# Interface substitutions in an antibody Fv against a helix-turn-helix protein

The target was a helix-turn-helix domain-containing protein from Gammaproteobacteria, or possibly one domain of it. The site combined helical surfaces with adjoining loops and was rich in glutamate, arginine and leucine.

Target sequence: MELSGFLAAMREREELSLRGLKERAADLDHAYIYRLEKGDRTSPSVDVRQKLAQALRLSEREAQVLELLAEQSVDDALYRLMLTDLRTPWEDMRDAARLSFRGERPTTEEAWMKRIQMIQDL

Starting Fv: VH: EVQLVESGGGLVQPGGSLRLSCAASGFTFKTYNMNWVRQAPGKGLEWVSWIPSFIDAKYYADSVKGRFTISRDNAKNSLSLQMNSLRDEDTAVYYCARPYSKSANNYMAVWGQGTTVTVSS VL: DIQMTQSPSSVSASVGDRVTITCRASQGIKNYYAWYQQKPGKAPKFLIYAASKLQSGVPSRFSGSGSGTDFTLTISSLQPEDFATYYCLQDSYILRTFGGGTKVEIK

A model of the two together, with the target as the first chain:
């Protein structure tokens, strides 16, 4: 999952046009929001992220995912766990996303759950 | 008015198949997570499956995994449950349910009246 | 999976009694739980969400409390319409889990 895909999905959930999102986001530049959703711009400022989180009505967990996606992409299976396993502390999810792998990364939710459990056991 | 109406229940033999449907109205269906919950005669509630609106995923209780498939048609405001390899223990009233909000939390707030599935020889 | 152990399985009570129903989660679930009421032949009715928040139209005699693993539904003064089965639900993980239910009956 990339920041661009996350922003598009959350805007669609809110049933907002790009113009509608701009209006909620304290007049963020419409062209800038468009470029973020296309992946042509990355790493929005703290101020922009706060405006987007409010305008998209993100939950606490969703806002944490936004902050991480502003820094890196996340494997799709881990992304699904971040949004569906609200019991697991965010810190453990974030730390799992930052793991380095010599071989193939986990591609299933079950495999990611095992990695998270290893982090929690440390 | 928010409404959910289940259909497609009936009598089926063990090993048989059945497809349940849930017609949704009065809300923007495509933006809500959706659930199936069942209740065997004289027993408690058992969550069966859910399908998020915001990610491409499907989740199942272990008791039905591999046999049941949840799906949705956002153009028709319809939720479905394809039930294969049916067993006696699948006999229940089946409810579809919508959460109270669009967020990741899935507190099932709006329920249909249910459709009855009977698996019997 | 997170198991929800609900107790008691049944309670006999009189109108006006204070009724307390408990659920215990096998792991901490913060405030990600709800309570439901069900009458025979009817769909479940949503009562309480996020630990203690009452759904619109639910009488103030119903209250919820707890966090982490131990959760309580309280009916402060039981009314005739409150005779039903009550279920807790956890919604903190990718799989949802109901408690086994508590049947509240006329004594």
């Amino acid at each position: 999952m990339e920041l661009s895909g996350f922003l598009a999905a959350m805007r669609e959930r809110e049933e907002l046009s790009l113009r509608g999102l701009k209006e909620r986001a304290a007049d963020l530049d419409h062209a800038y929001i468009y470029r973020l959703e296309k992946g042509d711009r990355t790493s929005p400022s703290v101020d922009v992220r706060q405006k987007l989180a409010q305008a998209l009505r993100l939950s606490e967990r969703e806002a944490q995912v936004l902050e991480l996606l502003a820094e890196q992409s996340v494997d799709d299976a881990l992304y699904r766990l971040m949004l569906t396993d609200l019991r697991t502390p965010w810190e453990d999810m974030r730390d799992a996303a930052r793991l380095s792998f010599r071989g193939e990364r986990p591609t299933t939710e079950e495999a990611w759950m095992k990695r998270i459990q290893m982090i929690q056991d440390l | 008015e928010v409404q959910l109406v289940e259909s497609g229940g009936g009598l089926v033999q063990p090993g048989g198949s059945l497809r349940l449907s849930c017609a949704a109205s009065g809300f923007t269906f495509k933006t809500y997570n959706m659930n199936w919950v069942r209740q065997a005669p004289g027993k408690g509630l058992e969550w069966v499956s859910w399908i998020p609106s915001f990610i491409d995923a499907k989740y199942y209780a272990d008791s039905v995994k591999g046999r049941f498939t949840i799906s949705r048609d956002n153009a028709k405001n319809s939720l479905s449950l394809q039930m294969n390899s049916l067993r006696d223990e699948d006999t229940a009233v089946y409810y579809c349910a919508r959460p109270y909000s669009k967020s990741a939390n899935n507190y099932m707030a709006v329920w249909g009246q249910g459709t009855t599935v009977t698996v019997s020889s | 999976d997170i198991q929800m152990t609900q107790s008691p399985s049944s309670v006999s009570a009189s109108v006006g009694d204070r009724v307390t129903i408990t659920c215990r989660a096998s792991q901490g679930i913060k405030n990600y739980y709800a309570w439901y009421q069900q009458k025979p032949g009817k769909a479940p009715k949503f009562l309480i969400y996020a630990a203690s928040k009452l759904q619109s139209g639910v009488p103030s005699r119903f209250s919820g409390s707890g966090s982490g693993t131990d959760f309580t539904l309280t009916i402060s003064s039981l009314q005739p319409e409150d005779f039903a089965t009550y279920y807790c639900l956890q919604d903190s993980y990718i799989l949802r889990t109901f408690g086994g239910g508590t049947k509240v009956e006329i004594k």

Every effect described here rests on a computational assessment of a predicted interface, so neither structures nor outcomes were measured. Residues were numbered sequentially along each chain, without an antibody numbering scheme. Each mutant was compared with its parent, the best design up to that point.

## CDR-H1 and CDR-L3 at separate parts of the site

Heavy-chain T31K replaced a CDR-H1 threonine that rested against target R13 and E15. Predicted binding was far weaker, and the parent was kept. The mutant could not be placed reliably on the target, so its contacts were unknown. A long, positively charged side chain may have been hard to accommodate beside target R13.

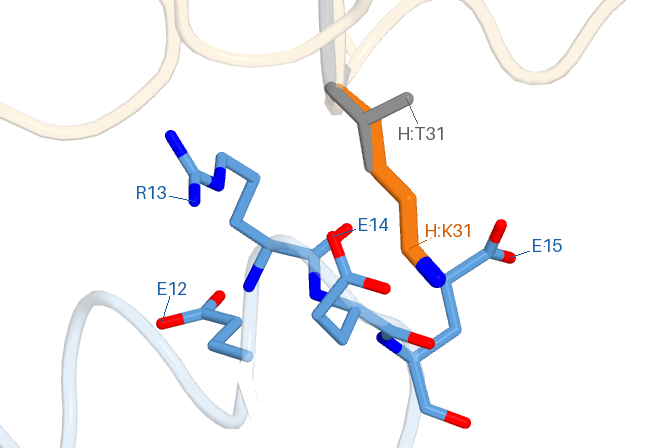
Heavy-chain T31K overlaid on the parent's pose, with the old side chain in gray, the new one in orange and target E12, R13, E14 and E15 in blue. Only one of the repeated predictions is pictured each time, with dashes for its possible hydrogen bonds; some don't hold up in repeat predictions, and the text doesn't count them.

Light-chain I94R changed a CDR-L3 isoleucine that lay against target T84. The substitution was predicted to stabilize the complex greatly and was carried forward. The arginine formed salt bridges with target E109 and E110, while its backbone hydrogen-bonded to that of target T84. Light-chain K30 also gained contact with target R87 and a hydrogen bond to the target L86 backbone, although it came near the like charge of target R61. The gain probably arose because arginine could reach and complement an acidic patch that isoleucine could not.

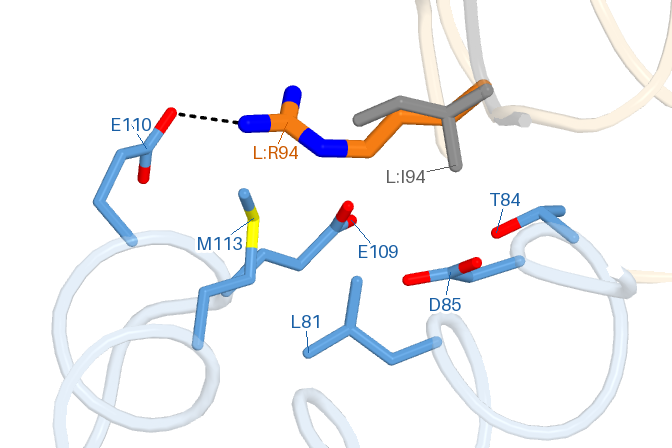
Light-chain I94R with target L81, T84, D85, E109, E110 and M113.

## CDR-H3 and CDR-H2 around target R13 and L83

In CDR-H3, heavy-chain K102W removed a lysine that lay along target R13, hydrogen-bonded to its backbone and formed a salt bridge with target E15. The mutant was predicted to bind far more weakly and was set aside. Modelling gave no dependable arrangement of the complex. Loss of the charge pair and the bulk of the indole ring were both plausible causes.

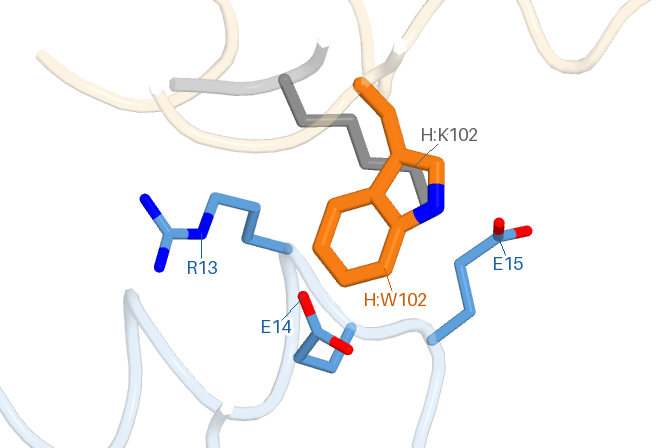
Heavy-chain K102W overlaid on the parent's pose, with target R13, E14 and E15.

Heavy-chain F54S exchanged a CDR-H2 phenylalanine, then in contact with target L83, for a small polar residue. Predicted binding weakened, so phenylalanine stayed. The serine hydrogen-bonded to the target L83 backbone, and the Fv shifted. Heavy-chain P52 and I55 gained contacts around target L83 and T84, but heavy-chain T28 lost target E15 and heavy-chain T31 lost target R13. The ring may have helped hold an orientation that kept CDR-H1 engaged.

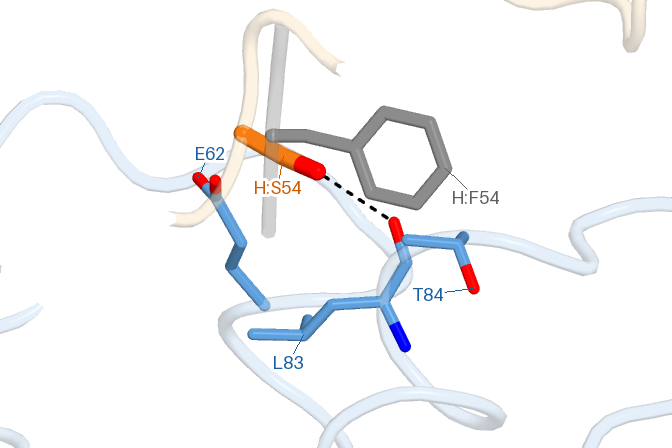
Heavy-chain F54S with target E62, L83 and T84, the parent overlaid on the mutant's pose.

Heavy-chain K102Y placed tyrosine where lysine engaged target R13 and E15. This was predicted to destabilize the complex, though less than tryptophan had, and it was not retained. Tyrosine still touched target R13 and hydrogen-bonded to target E14, but the salt bridge was gone, as was the hydrogen bond from light-chain K30 to target L86. Both aromatic mutants suggested that the positive charge near target E15 was worth more than added ring surface.

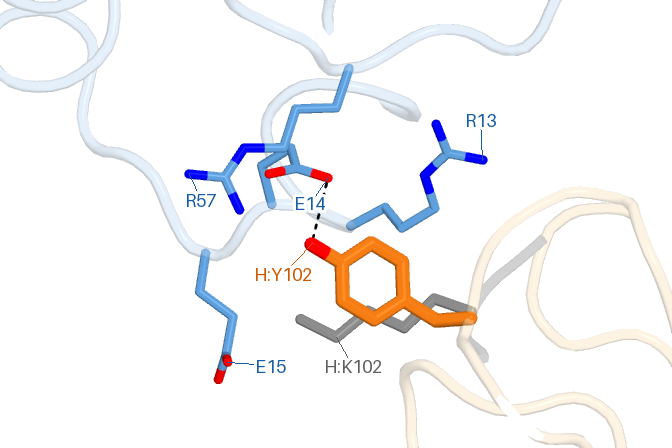
Heavy-chain K102Y with target R13, E14, E15 and R57.

Heavy-chain A104Y enlarged a CDR-H3 alanine that only grazed target L83. Predicted binding was stronger, and this mutant became the parent. The tyrosine settled against target L83, while heavy-chain F54 left that residue for target A9, E12 and R13, and heavy-chain I55 lost contact with target Y79. The new ring probably covered exposed hydrophobic surface and allowed the phenylalanine to engage another helix.

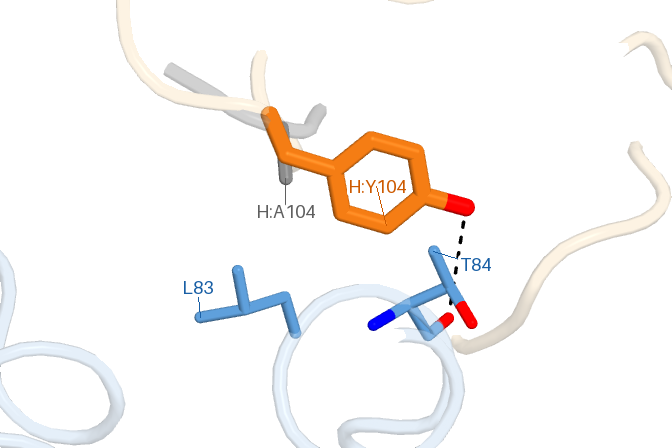
Heavy-chain A104Y with target L83 and T84.

## CDR-H1, CDR-L1 and the flanks of CDR-H3

Heavy-chain T31K was also made in this parent, where the threonine contacted target R13. Predicted binding fell sharply, and threonine was kept. The lysine touched target R13 and E15 without forming a salt bridge, and heavy-chain F54 withdrew from target A9, E12 and R13 to target L83. Poor results in two backgrounds suggested that lysine crowded this part of the interface.

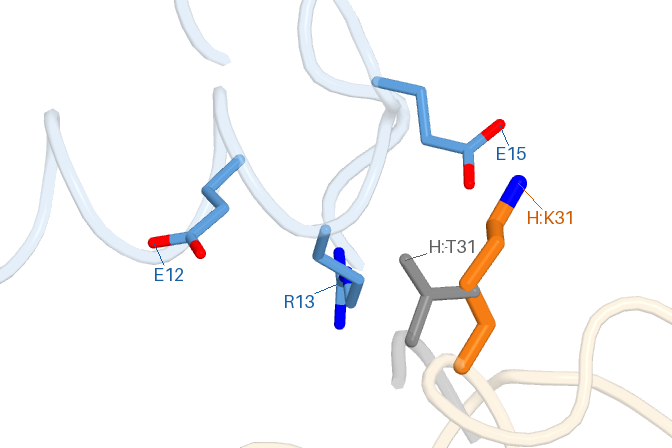
Heavy-chain T31K with target E12, R13 and E15.

Light-chain I29A shortened a CDR-L1 residue that had no consistent contact with the target. Predicted binding was essentially unchanged, and the parent was retained. The alanine touched target R87 and light-chain Y93 gained target M113, whereas light-chain K30 lost its interactions with target L86 and R87. These changes may have offset one another.

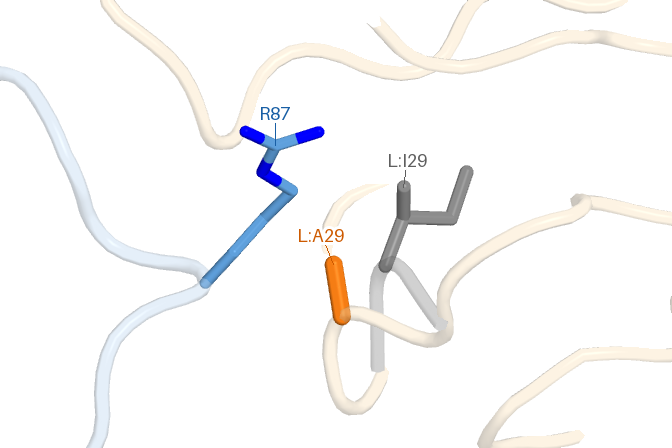
Light-chain I29A with target R87.

Heavy-chain S101G/Y107G in CDR-H3 was combined with light-chain Y33L in CDR-L1. None of the original residues made persistent contact with the target. Together the substitutions were predicted to stabilize the complex, and all three were carried forward. The new residues also lacked persistent target contacts, so the contacts did not explain the gain. An effect on loop conformation or internal packing was possible, but no single substitution could be credited.

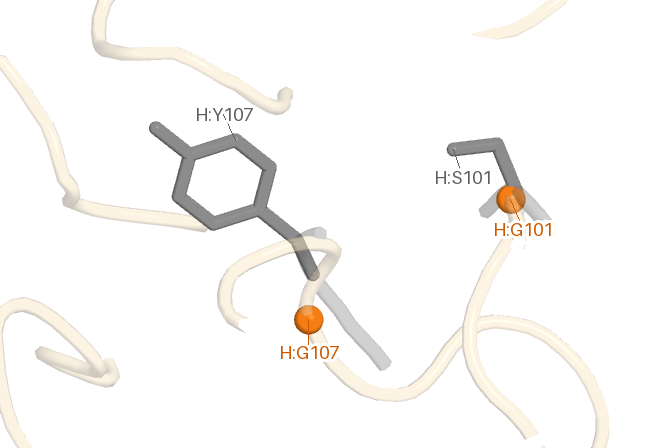
Heavy-chain S101G/Y107G, with no target residue near enough to be drawn.

## Aromatic contacts and CDR-L3

Heavy-chain F54Y added a hydroxyl to the ring that lay against target A9, E12 and R13. The result was weaker predicted binding, and the mutant was dropped. Tyrosine contacted target M10 and R13, and the salt bridge between heavy-chain K30 and target E12 disappeared. Taken with the serine mutant, this suggested a preference for a fully nonpolar ring.

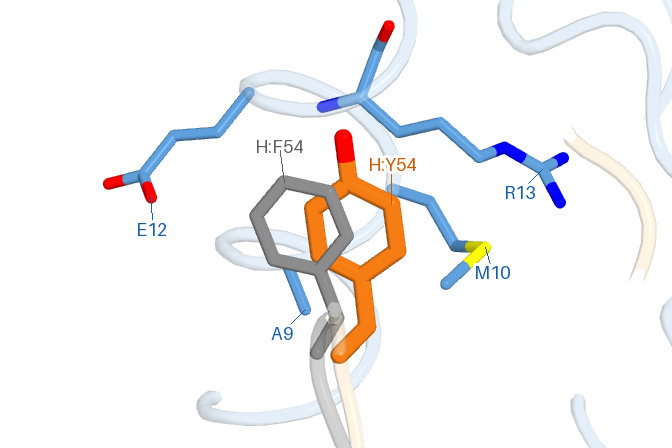
Heavy-chain F54Y with target A9, M10, E12 and R13.

Light-chain Y32H altered the CDR-L1 tyrosine resting on target L86. Histidine was predicted to destabilize the complex and was not adopted. It still touched target L86, so no lost contact accounted for the result. The smaller, more polar imidazole was presumably a poorer partner for leucine.

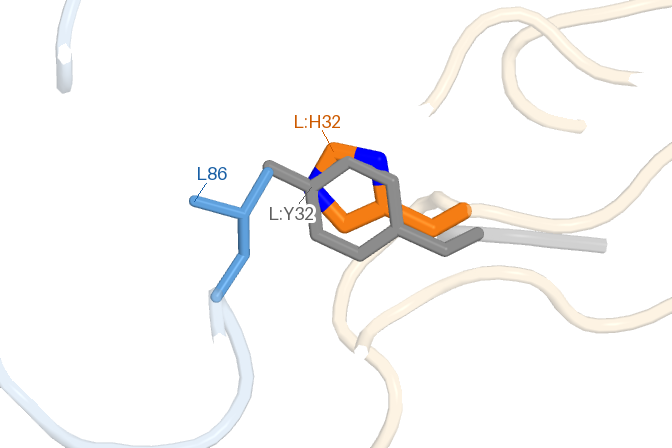
Light-chain Y32H with target L86.

Heavy-chain Y104K was introduced together with light-chain Y93V/R94G. In the parent, heavy-chain Y104 contacted target L83 and T84, light-chain Y93 lay against target D85 and R87, and light-chain R94 formed a salt bridge with target E109. Predicted binding was much weaker, leaving the parent in place. No reliable binding mode emerged. Removing two aromatic contacts and a charge pair probably stripped away too much of the interface, although the individual effects could not be separated.

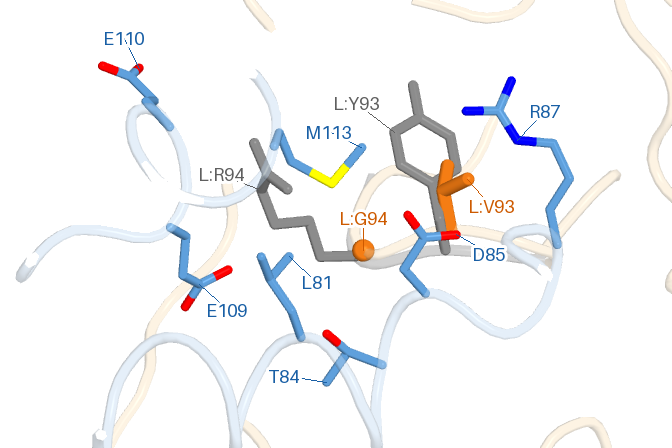
Light-chain Y93V/R94G with target L81, T84, D85, R87, E109, E110 and M113.

## Heavy-chain positions facing target R80 and E12

Heavy-chain A57D put a carboxylate at a CDR-H2 position where alanine had only brushed target R80. The mutant had weaker predicted binding and was not kept. The aspartate formed a salt bridge with target R80 but also approached target E109, and heavy-chain Y59 lost its hydrogen bond and packing with that glutamate. Repulsion and these lost contacts apparently outweighed the new charge pair.

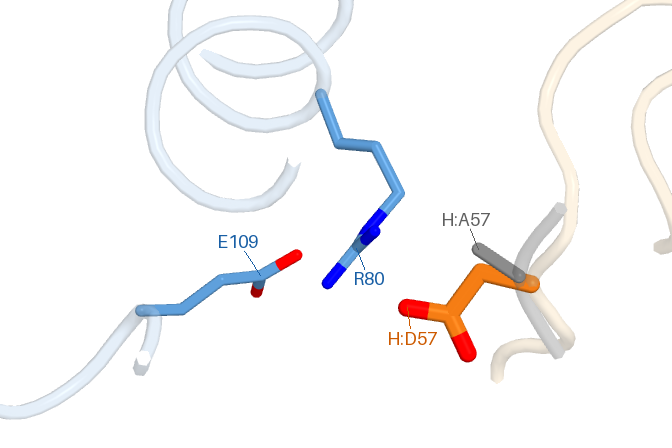
Heavy-chain A57D with target R80 and E109.

Heavy-chain K30N replaced the CDR-H1 lysine that formed a salt bridge with target E12. The substitution was predicted to destabilize the complex severely, and lysine was retained. Asparagine made only marginal contact with target E12. Being shorter and uncharged, it probably could not make up for the lost salt bridge.

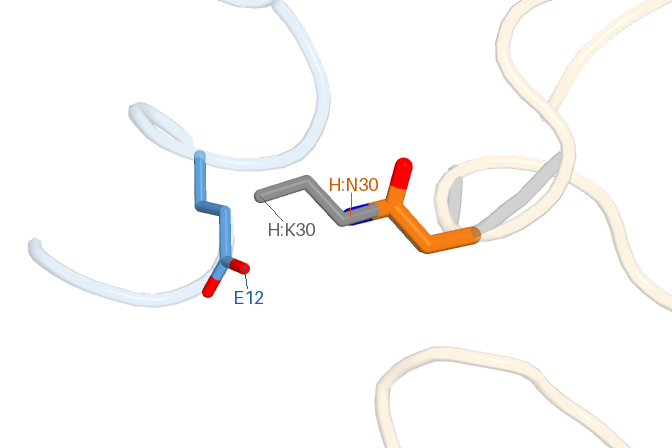
Heavy-chain K30N with target E12.

## The complete interface

The best design carried heavy-chain S101G/A104Y/Y107G and light-chain Y33L/I94R. Its interface was modelled with confidence, and its predicted binding was far stronger than that of the starting Fv.

Final Fv: VH: EVQLVESGGGLVQPGGSLRLSCAASGFTFKTYNMNWVRQAPGKGLEWVSWIPSFIDAKYYADSVKGRFTISRDNAKNSLSLQMNSLRDEDTAVYYCARPYGKSYNNGMAVWGQGTTVTVSS VL: DIQMTQSPSSVSASVGDRVTITCRASQGIKNYLAWYQQKPGKAPKFLIYAASKLQSGVPSRFSGSGSGTDFTLTISSLQPEDFATYYCLQDSYRLRTFGGGTKVEIK

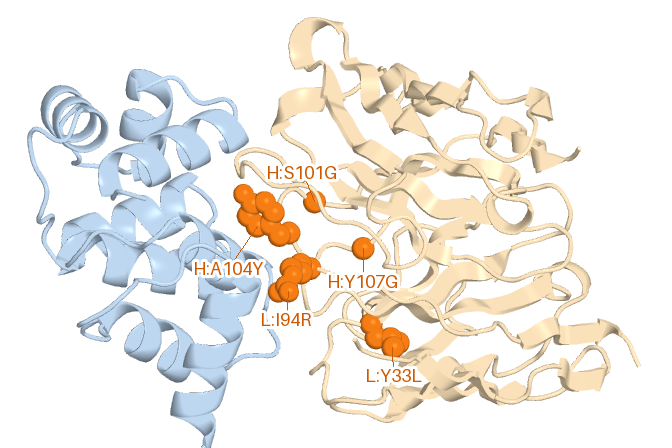
The whole final complex, with the target in pale blue, the binder in pale orange and side chains that differ from the start as orange spheres.

The predictions favored long, positively charged side chains positioned to pair with target glutamates: heavy-chain K30 with E12, heavy-chain K102 with E15, and light-chain R94 with E109. They also favored aromatic packing, with heavy-chain F54 against target A9, E12 and R13, heavy-chain Y104 against target L83 and T84, and light-chain Y32 against target L86. Away from direct contact, heavy-chain G101 and G107 and light-chain L33 were favored as a set.

The predictions disfavored lysine in place of the compact heavy-chain T31, aromatic residues in place of heavy-chain K102, asparagine in place of heavy-chain K30, and more polar replacements for heavy-chain F54 or light-chain Y32. Aspartate at heavy-chain position 57 was also disfavored despite its salt bridge, suggesting that on this mixed-charge surface an added charge must suit its neighbors as well as its direct partner.